Interviewer: What surface does this nanobody cover?

Designer: A mostly helical patch on a DUF1722 domain-containing protein from Bacillaceae, where leucine and aromatic side chains lie among charged ones. Every structure and outcome here is a computed prediction, with nothing measured experimentally.

Interviewer: The target sequence is: MKKETELLWASEKYSVMAKGYNFYKDIQGKMREARSAEDYYEIQRLIADYKQKPYDKKALINTLEHVWGYFKKEAEENDKKHFFSLLNELKELEVVEMDDIPYEMKLFLHYLLQKYPSDFLNQSTFIKK

The starting nanobody is: EVQLVESGGGLVQPGGSLRLSCAASDYTFSIAVMGWYRQAPGKGREFVAAIFGSGYIDYADSVKGRFTISRDNSKNTVYLQMNSLRAEDTAVYYCAAMTYEVLRFTYWGQGTQVTVSS

This is the structural model for those sequences.
Amino acid sequence: MKKETELLWASEKYSVMAKGYNFYKDIQGKMREARSAEDYYEIQRLIADYKQKPYDKKALINTLEHVWGYFKKEAEENDKKHFFSLLNELKELEVVEMDDIPYEMKLFLHYLLQKYPSDFLNQSTFIKK
Amino acid sequence: EVQLVESGGGLVQPGGSLRLSCAASDYTFSIAVMGWYRQAPGKGREFVAAIFGSGYIDYADSVKGRFTISRDNSKNTVYLQMNSLRAEDTAVYYCAAMTYEVLRFTYWGQGTQVTVSS
Repeated sequence: MKKETELLWASEKYSVMAKGYNFYKDIQGKMREARSAEDYYEIQRLIADYKQKPYDKKALINTLEHVWGYFKKEAEENDKKHFFSLLNELKELEVVEMDDIPYEMKLFLHYLLQKYPSDFLNQSTFIKK
Repeated sequence: EVQLVESGGGLVQPGGSLRLSCAASDYTFSIAVMGWYRQAPGKGREFVAAIFGSGYIDYADSVKGRFTISRDNSKNTVYLQMNSLRAEDTAVYYCAAMTYEVLRFTYWGQGTQVTVSS
């Protein structure tokens, strides 16, 4: 139960973070304190519940900046400029919530992941889904 | 299914030029990124250049200023103009495509040989 929950959380943390930073912090705290099988079952249920929510635009922007951190040491200047151009386009949208990451950003993230592989991001449902 | 056919490879002297072409089949409006990769004997496949449907263009540092990627949407064709060729550019050049559906370079051409030698 513990190992299974740890693997699940590693894959889902950015999906949850993009729904709300407070949701991410809630799970993070519960993972730190979890001891019993019942604790881990509750965490798995909460992850599923948080994932059903729409993306919060501010939380999504914050999450994308965290994801950029995996690329920034290796990324060429053109990659950086394009990422932040797409991020600025997202910031300018007149919405509070979204059903999905803007398609051009999702496309570019997959492109970046092939150019600059990351084992962690390759297993992240935020990116690969 | 996307089919990619490269042409334009050959033997050229250092400092010379070649123009590679990659013709895509009937599914080009579903293609998100067209790219060029190359593979020298005994080495891994190396990124060369990419062009996005949005117009964003990317180059490997080793070819910047010497190679130019472009496209002709009316012919469903992507070009790689290679100038100031060097011996280290010798490789099999592959055209690759990433589609909107898969978001991964999954379609590859058969490759065309470029040899730069004196």

Numbering runs sequentially along each chain, without an antibody scheme. What happens with Ala32→Phe in the binder's CDR1 loop, Phe52→Leu in CDR2, and Leu103→Glu and Phe105→Asp in CDR3?

Designer: Together they are predicted to be strongly deleterious. Originally, Ala32 and Phe52 both touch target Leu107, Leu103 meets target Lys106 and His110, and Phe105 rests on target Tyr111. The mutant has no reliable placement. Replacing hydrophobic contacts with acids may be costly, but no single edit can be blamed. The parent sequence, our best so far, stays unchanged.

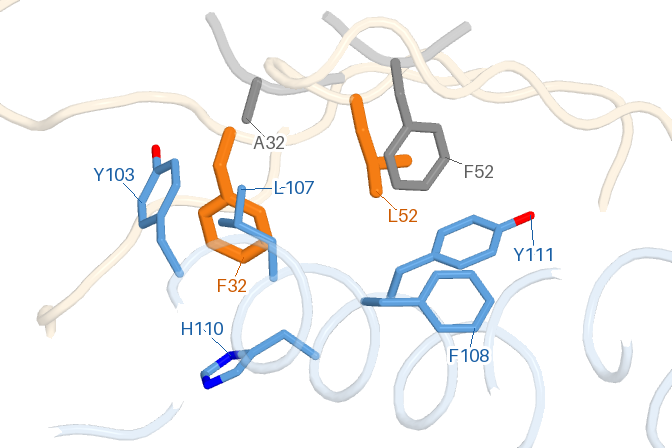
Phe52→Leu and Ala32→Phe near target Leu107, Phe108 and Tyr111, with old side chains gray, new ones orange and target residues blue. Throughout, dashed lines are the polar contacts of just the one model drawn; the description keeps to bonds found in a majority of the models.

Interviewer: What about Met98→Gly in CDR3?

Designer: Predicted affinity falls sharply. Methionine lies against target Tyr111, and with glycine no convincing complex emerges. Removing the side chain probably leaves a gap and loosens the loop.

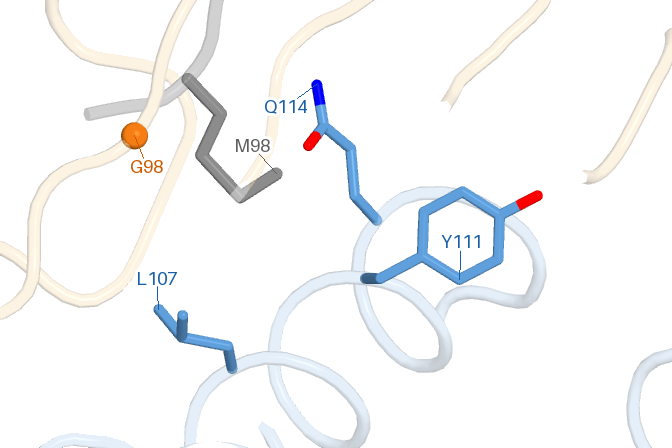
Met98→Gly beside target Leu107, Tyr111 and Gln114.

Interviewer: And Phe52→Ser?

Designer: It underperforms badly in silico. The phenylalanine ring spans target Leu107, Phe108 and Tyr111, whereas the serine mutant cannot be placed with confidence. A small polar group presumably cannot cover that hydrophobic cluster.

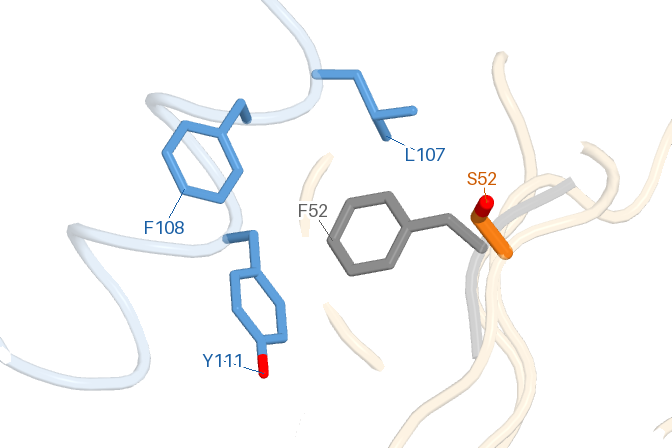
Phe52→Ser overlaid on the parent's pose, with target Leu107, Phe108 and Tyr111.

Interviewer: How does Tyr59→Arg in CDR2 fare?

Designer: It is predicted to be neutral, so the parent sequence stands. Tyrosine only grazes target Glu76, and arginine grazes Glu76 and Asn78. Backbone hydrogen bonds from CDR3 to target Tyr103 and Gln114 disappear without evident cost.

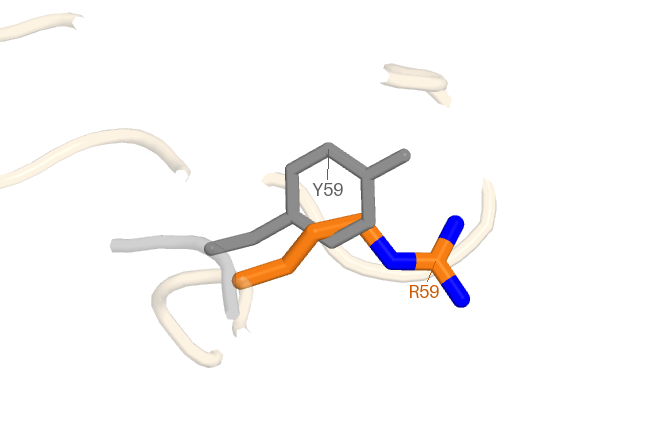
Tyr59→Arg, with no target residue near enough to draw.

Interviewer: What does Tyr100→Lys in CDR3 do?

Designer: Predicted affinity rises, and the edit enters the parent sequence. Tyrosine packs against target Tyr103 and bonds to it through the backbone, while lysine hardly reaches it. Binder Phe105 also takes over from Arg104 in packing against target Gln114. These contacts don't readily explain the gain.

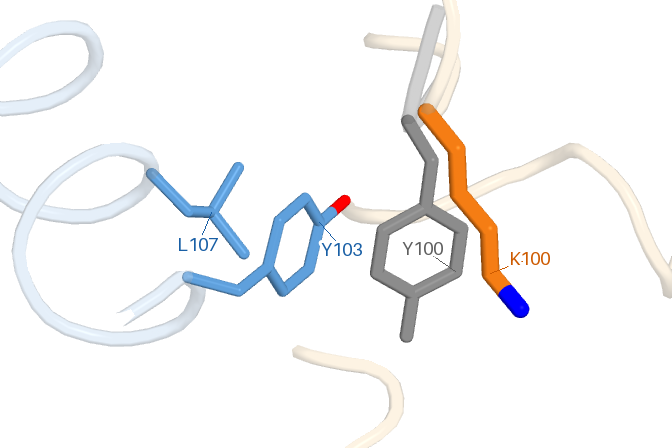
Tyr100→Lys near target Tyr103 and Leu107.

Interviewer: Suppose Ala32→Arg and Met34→Thr in CDR1 come with Met98→Ile and Arg104→Phe in CDR3.

Designer: That mutant outperforms the parent sequence in silico, and all four edits carry forward. Arg32 keeps alanine's contact with target Leu107 and also reaches Tyr103. Ile98 holds target Leu107 and Tyr111, as methionine does in the parent, and adds His110 and Gln114. Phe104 packs against target Lys128, where arginine puts two positive charges close together. Position 34 has no steady contact either way.

Elsewhere, framework Tyr37 gains a hydrogen bond to target Gln114, while binder Phe105 loses its own bond there and its contact with target Tyr111. Broader packing and less repulsion are plausible reasons for the gain, though no edit is isolated.

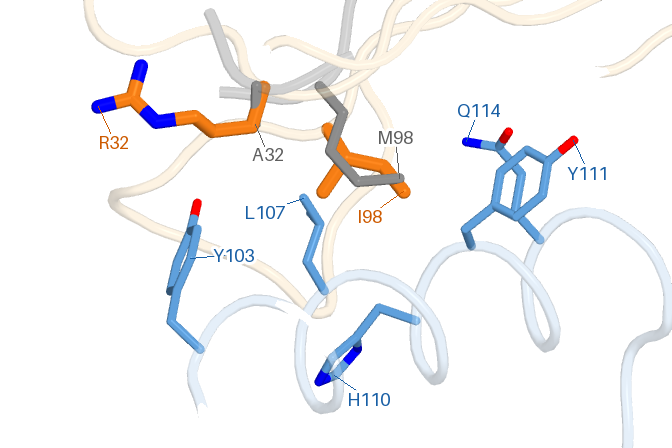
Met98→Ile and Ala32→Arg with target Tyr103, Leu107, His110, Tyr111 and Gln114.

Interviewer: What comes of Tyr59→Leu?

Designer: It is expected to hurt severely. A faint contact with target Glu76 gives way to a faint one with Gln114, and binder Tyr37 and Ile98 both lose hold of that glutamine. The damage may therefore be indirect.

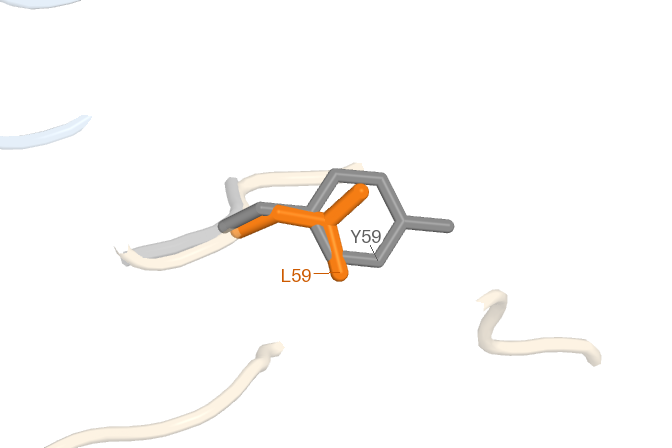
Tyr59→Leu, with the parent overlaid on the mutant's pose.

Interviewer: And Arg32→Lys with the CDR2 edits Tyr56→Leu, Asp58→Ile and Tyr59→Ile?

Designer: Predicted affinity is about level, so none is kept. The binder sits differently. Position 32 trades target Tyr103 and Leu107 for salt bridges with Glu89 and Glu104. Leu56 loses tyrosine's hydrogen bond to the target's Asn78 backbone, but keeps His82 and adds Phe108 and Tyr111. Ile58 gives up aspartate's hydrogen bond to target Tyr111 and salt bridge with Lys115, resting instead on His110 and Tyr111. Ile59 makes a backbone bond to target Gln114. Gains and losses may cancel.

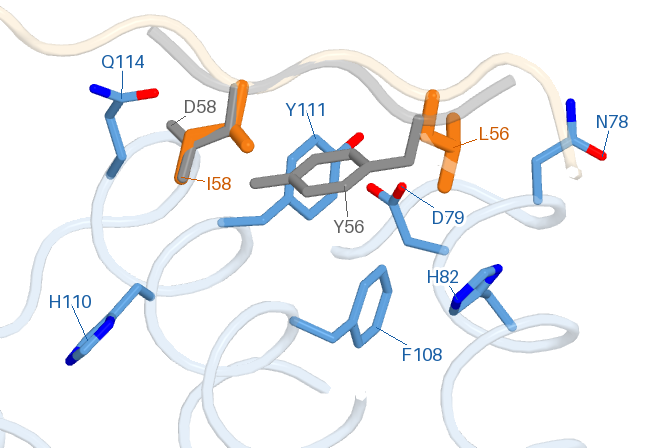
Asp58→Ile and Tyr56→Leu near target His82, Phe108, His110 and Tyr111, with the parent overlaid on the mutant's pose.

Interviewer: How about Val33→Thr in CDR1?

Designer: The edit is predicted to be deleterious. Valine sits against target Leu107 and Tyr111. In an altered pose, threonine meets target Tyr103 and hydrogen-bonds to Glu104. The two side chains are similar in size, so the hydroxyl probably suits the original hydrophobic site poorly.

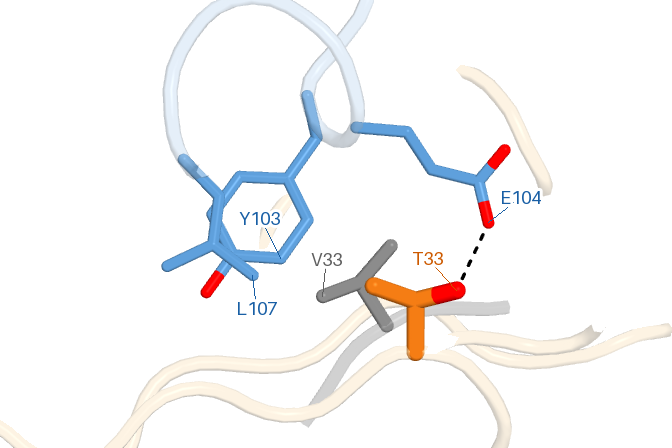
Val33→Thr near target Tyr103, Glu104 and Leu107, with the parent overlaid on the mutant's pose.

Interviewer: What happens with Tyr56→Arg?

Designer: Predicted affinity falls steeply. Tyrosine leans on target His82 and bonds to the Asn78 backbone, but with arginine the binder's position is uncertain. Since leucine is tolerated here, albeit alongside other edits, the site may prefer an uncharged side chain that packs well.

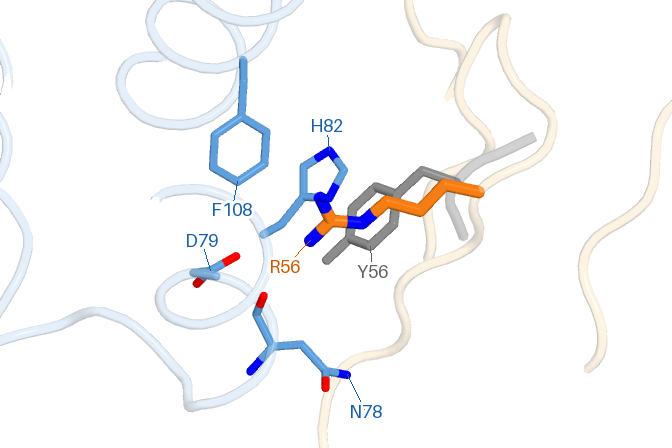
Tyr56→Arg overlaid on the parent's pose, with target Asn78, Asp79, His82 and Phe108.

Interviewer: And Tyr59→Trp?

Designer: It underperforms in silico. Tryptophan exchanges the glancing contact with target Glu76 for a backbone hydrogen bond to Gln114. However, binder Arg32 loses target Tyr103, and binder Ile98 loses Gln114. Those losses may outweigh the new bond.

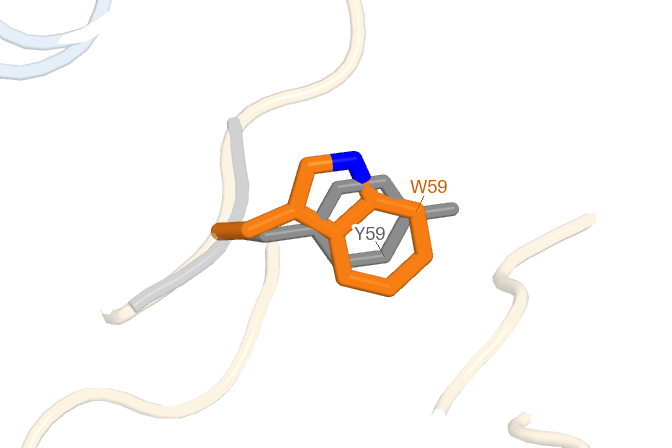
Tyr59→Trp, with the parent overlaid on the mutant's pose.

Interviewer: What about the binder's Leu103→Asn?

Designer: It is expected to help, and joins the parent sequence. Leucine touches target Tyr103, Lys106 and His110, whereas asparagine makes no lasting contact. Its neighbor Phe104 leaves target Lys128 and settles against Tyr103, Lys106 and Leu107. Removing leucine may free that surface for the ring, apparently offsetting lost hydrogen bonds from binder Tyr37 and Thr106 to target Gln114.

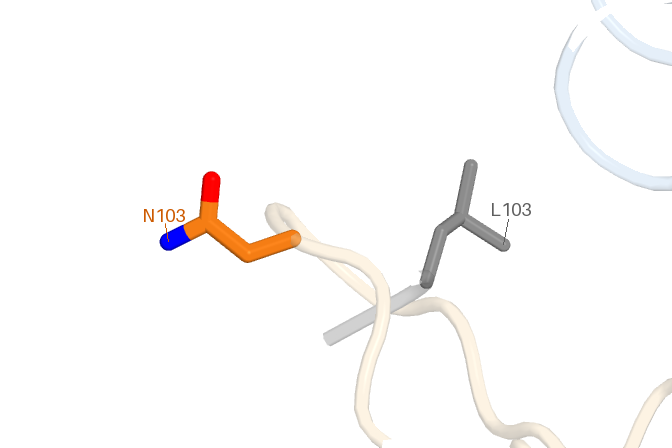
Leu103→Asn, with the parent overlaid on the mutant's pose.

Interviewer: How does Ala97→Leu, at the base of CDR3, fare?

Designer: Predicted affinity falls. Alanine just brushes target Gln114, and leucine finds no steady partner. Binder Ile98 loses target His110 and framework Asp61 loses a backbone bond to target Glu76, although binder Asn103 gains a bond to the target's Lys128 backbone. The extra bulk may displace the loop.

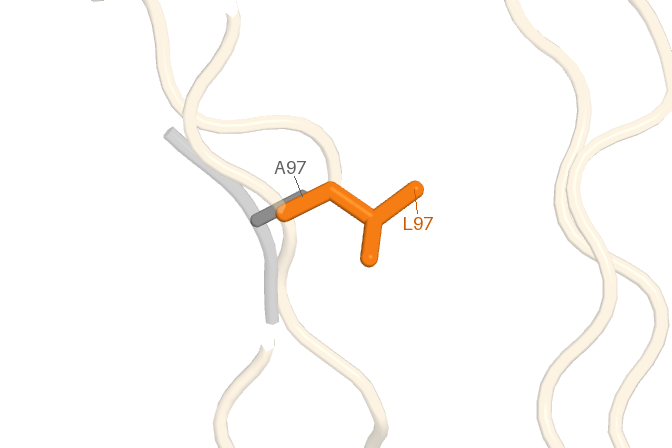
Ala97→Leu, with no target residue near enough to draw.

Interviewer: And Val102→Gly in CDR3?

Designer: It is predicted to be neutral and isn't kept. Neither residue steadily contacts the target, which probably explains the indifference.

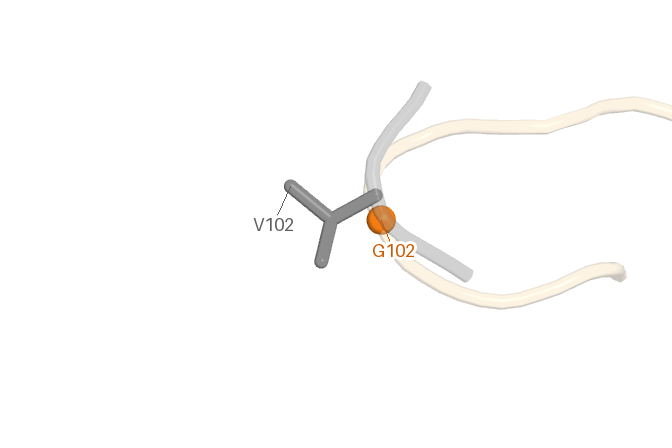
Val102→Gly, with no target residue in view.

Interviewer: What does Phe105→Tyr do?

Designer: It performs about the same in silico, so phenylalanine stays. In this parent sequence the ring has no stable target contact, and adding a hydroxyl creates none.

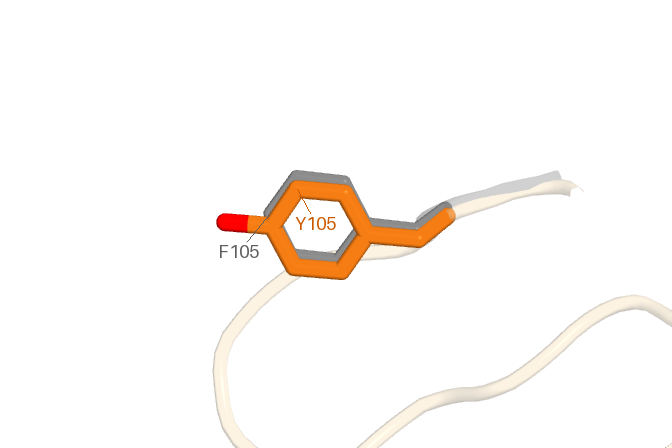
Phe105→Tyr, with no target residue close enough to show.

Interviewer: Which design comes out best overall?

Designer: The one carrying Ala32→Arg, Met34→Thr, Met98→Ile, Tyr100→Lys, Leu103→Asn and Arg104→Phe. It far outperforms the start in silico, with a confidently predicted interface. Its sequence is: EVQLVESGGGLVQPGGSLRLSCAASDYTFSIRVTGWYRQAPGKGREFVAAIFGSGYIDYADSVKGRFTISRDNSKNTVYLQMNSLRAEDTAVYYCAAITKEVNFFTYWGQGTQVTVSS

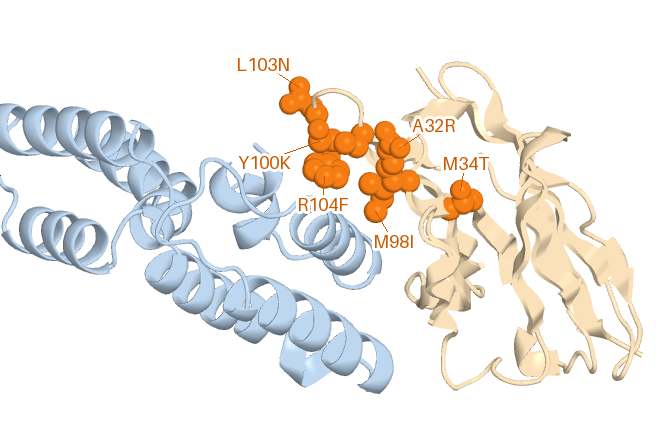
The whole final complex, with the target pale blue, the binder pale orange and side chains that differ from the start as orange spheres.

Interviewer: So what does this target want from a binder?

Designer: The predictions favor hydrophobic cover over target Leu107, Phe108 and Tyr111, supplied by binder Val33, Phe52 and Ile98. They also favor the Phe104 ring against target Tyr103, Lys106, Leu107 and His110, with asparagine rather than leucine preceding it.

Around that core, the long Arg32 side chain hydrogen-bonds to target Tyr103, uncharged Tyr56 meets target His82, and Asp58 pairs with target Tyr111 and Lys115. The framework aromatics Tyr37, Phe47 and Trp108 extend the cover to target Gln114 and Lys115.

The predictions argue against polar replacements at binder positions 33 and 52, glycine at 98, arginine at 56 and extra bulk at 97. Leucine and tryptophan at 59 are disfavored too, even though the tyrosine there scarcely meets the target.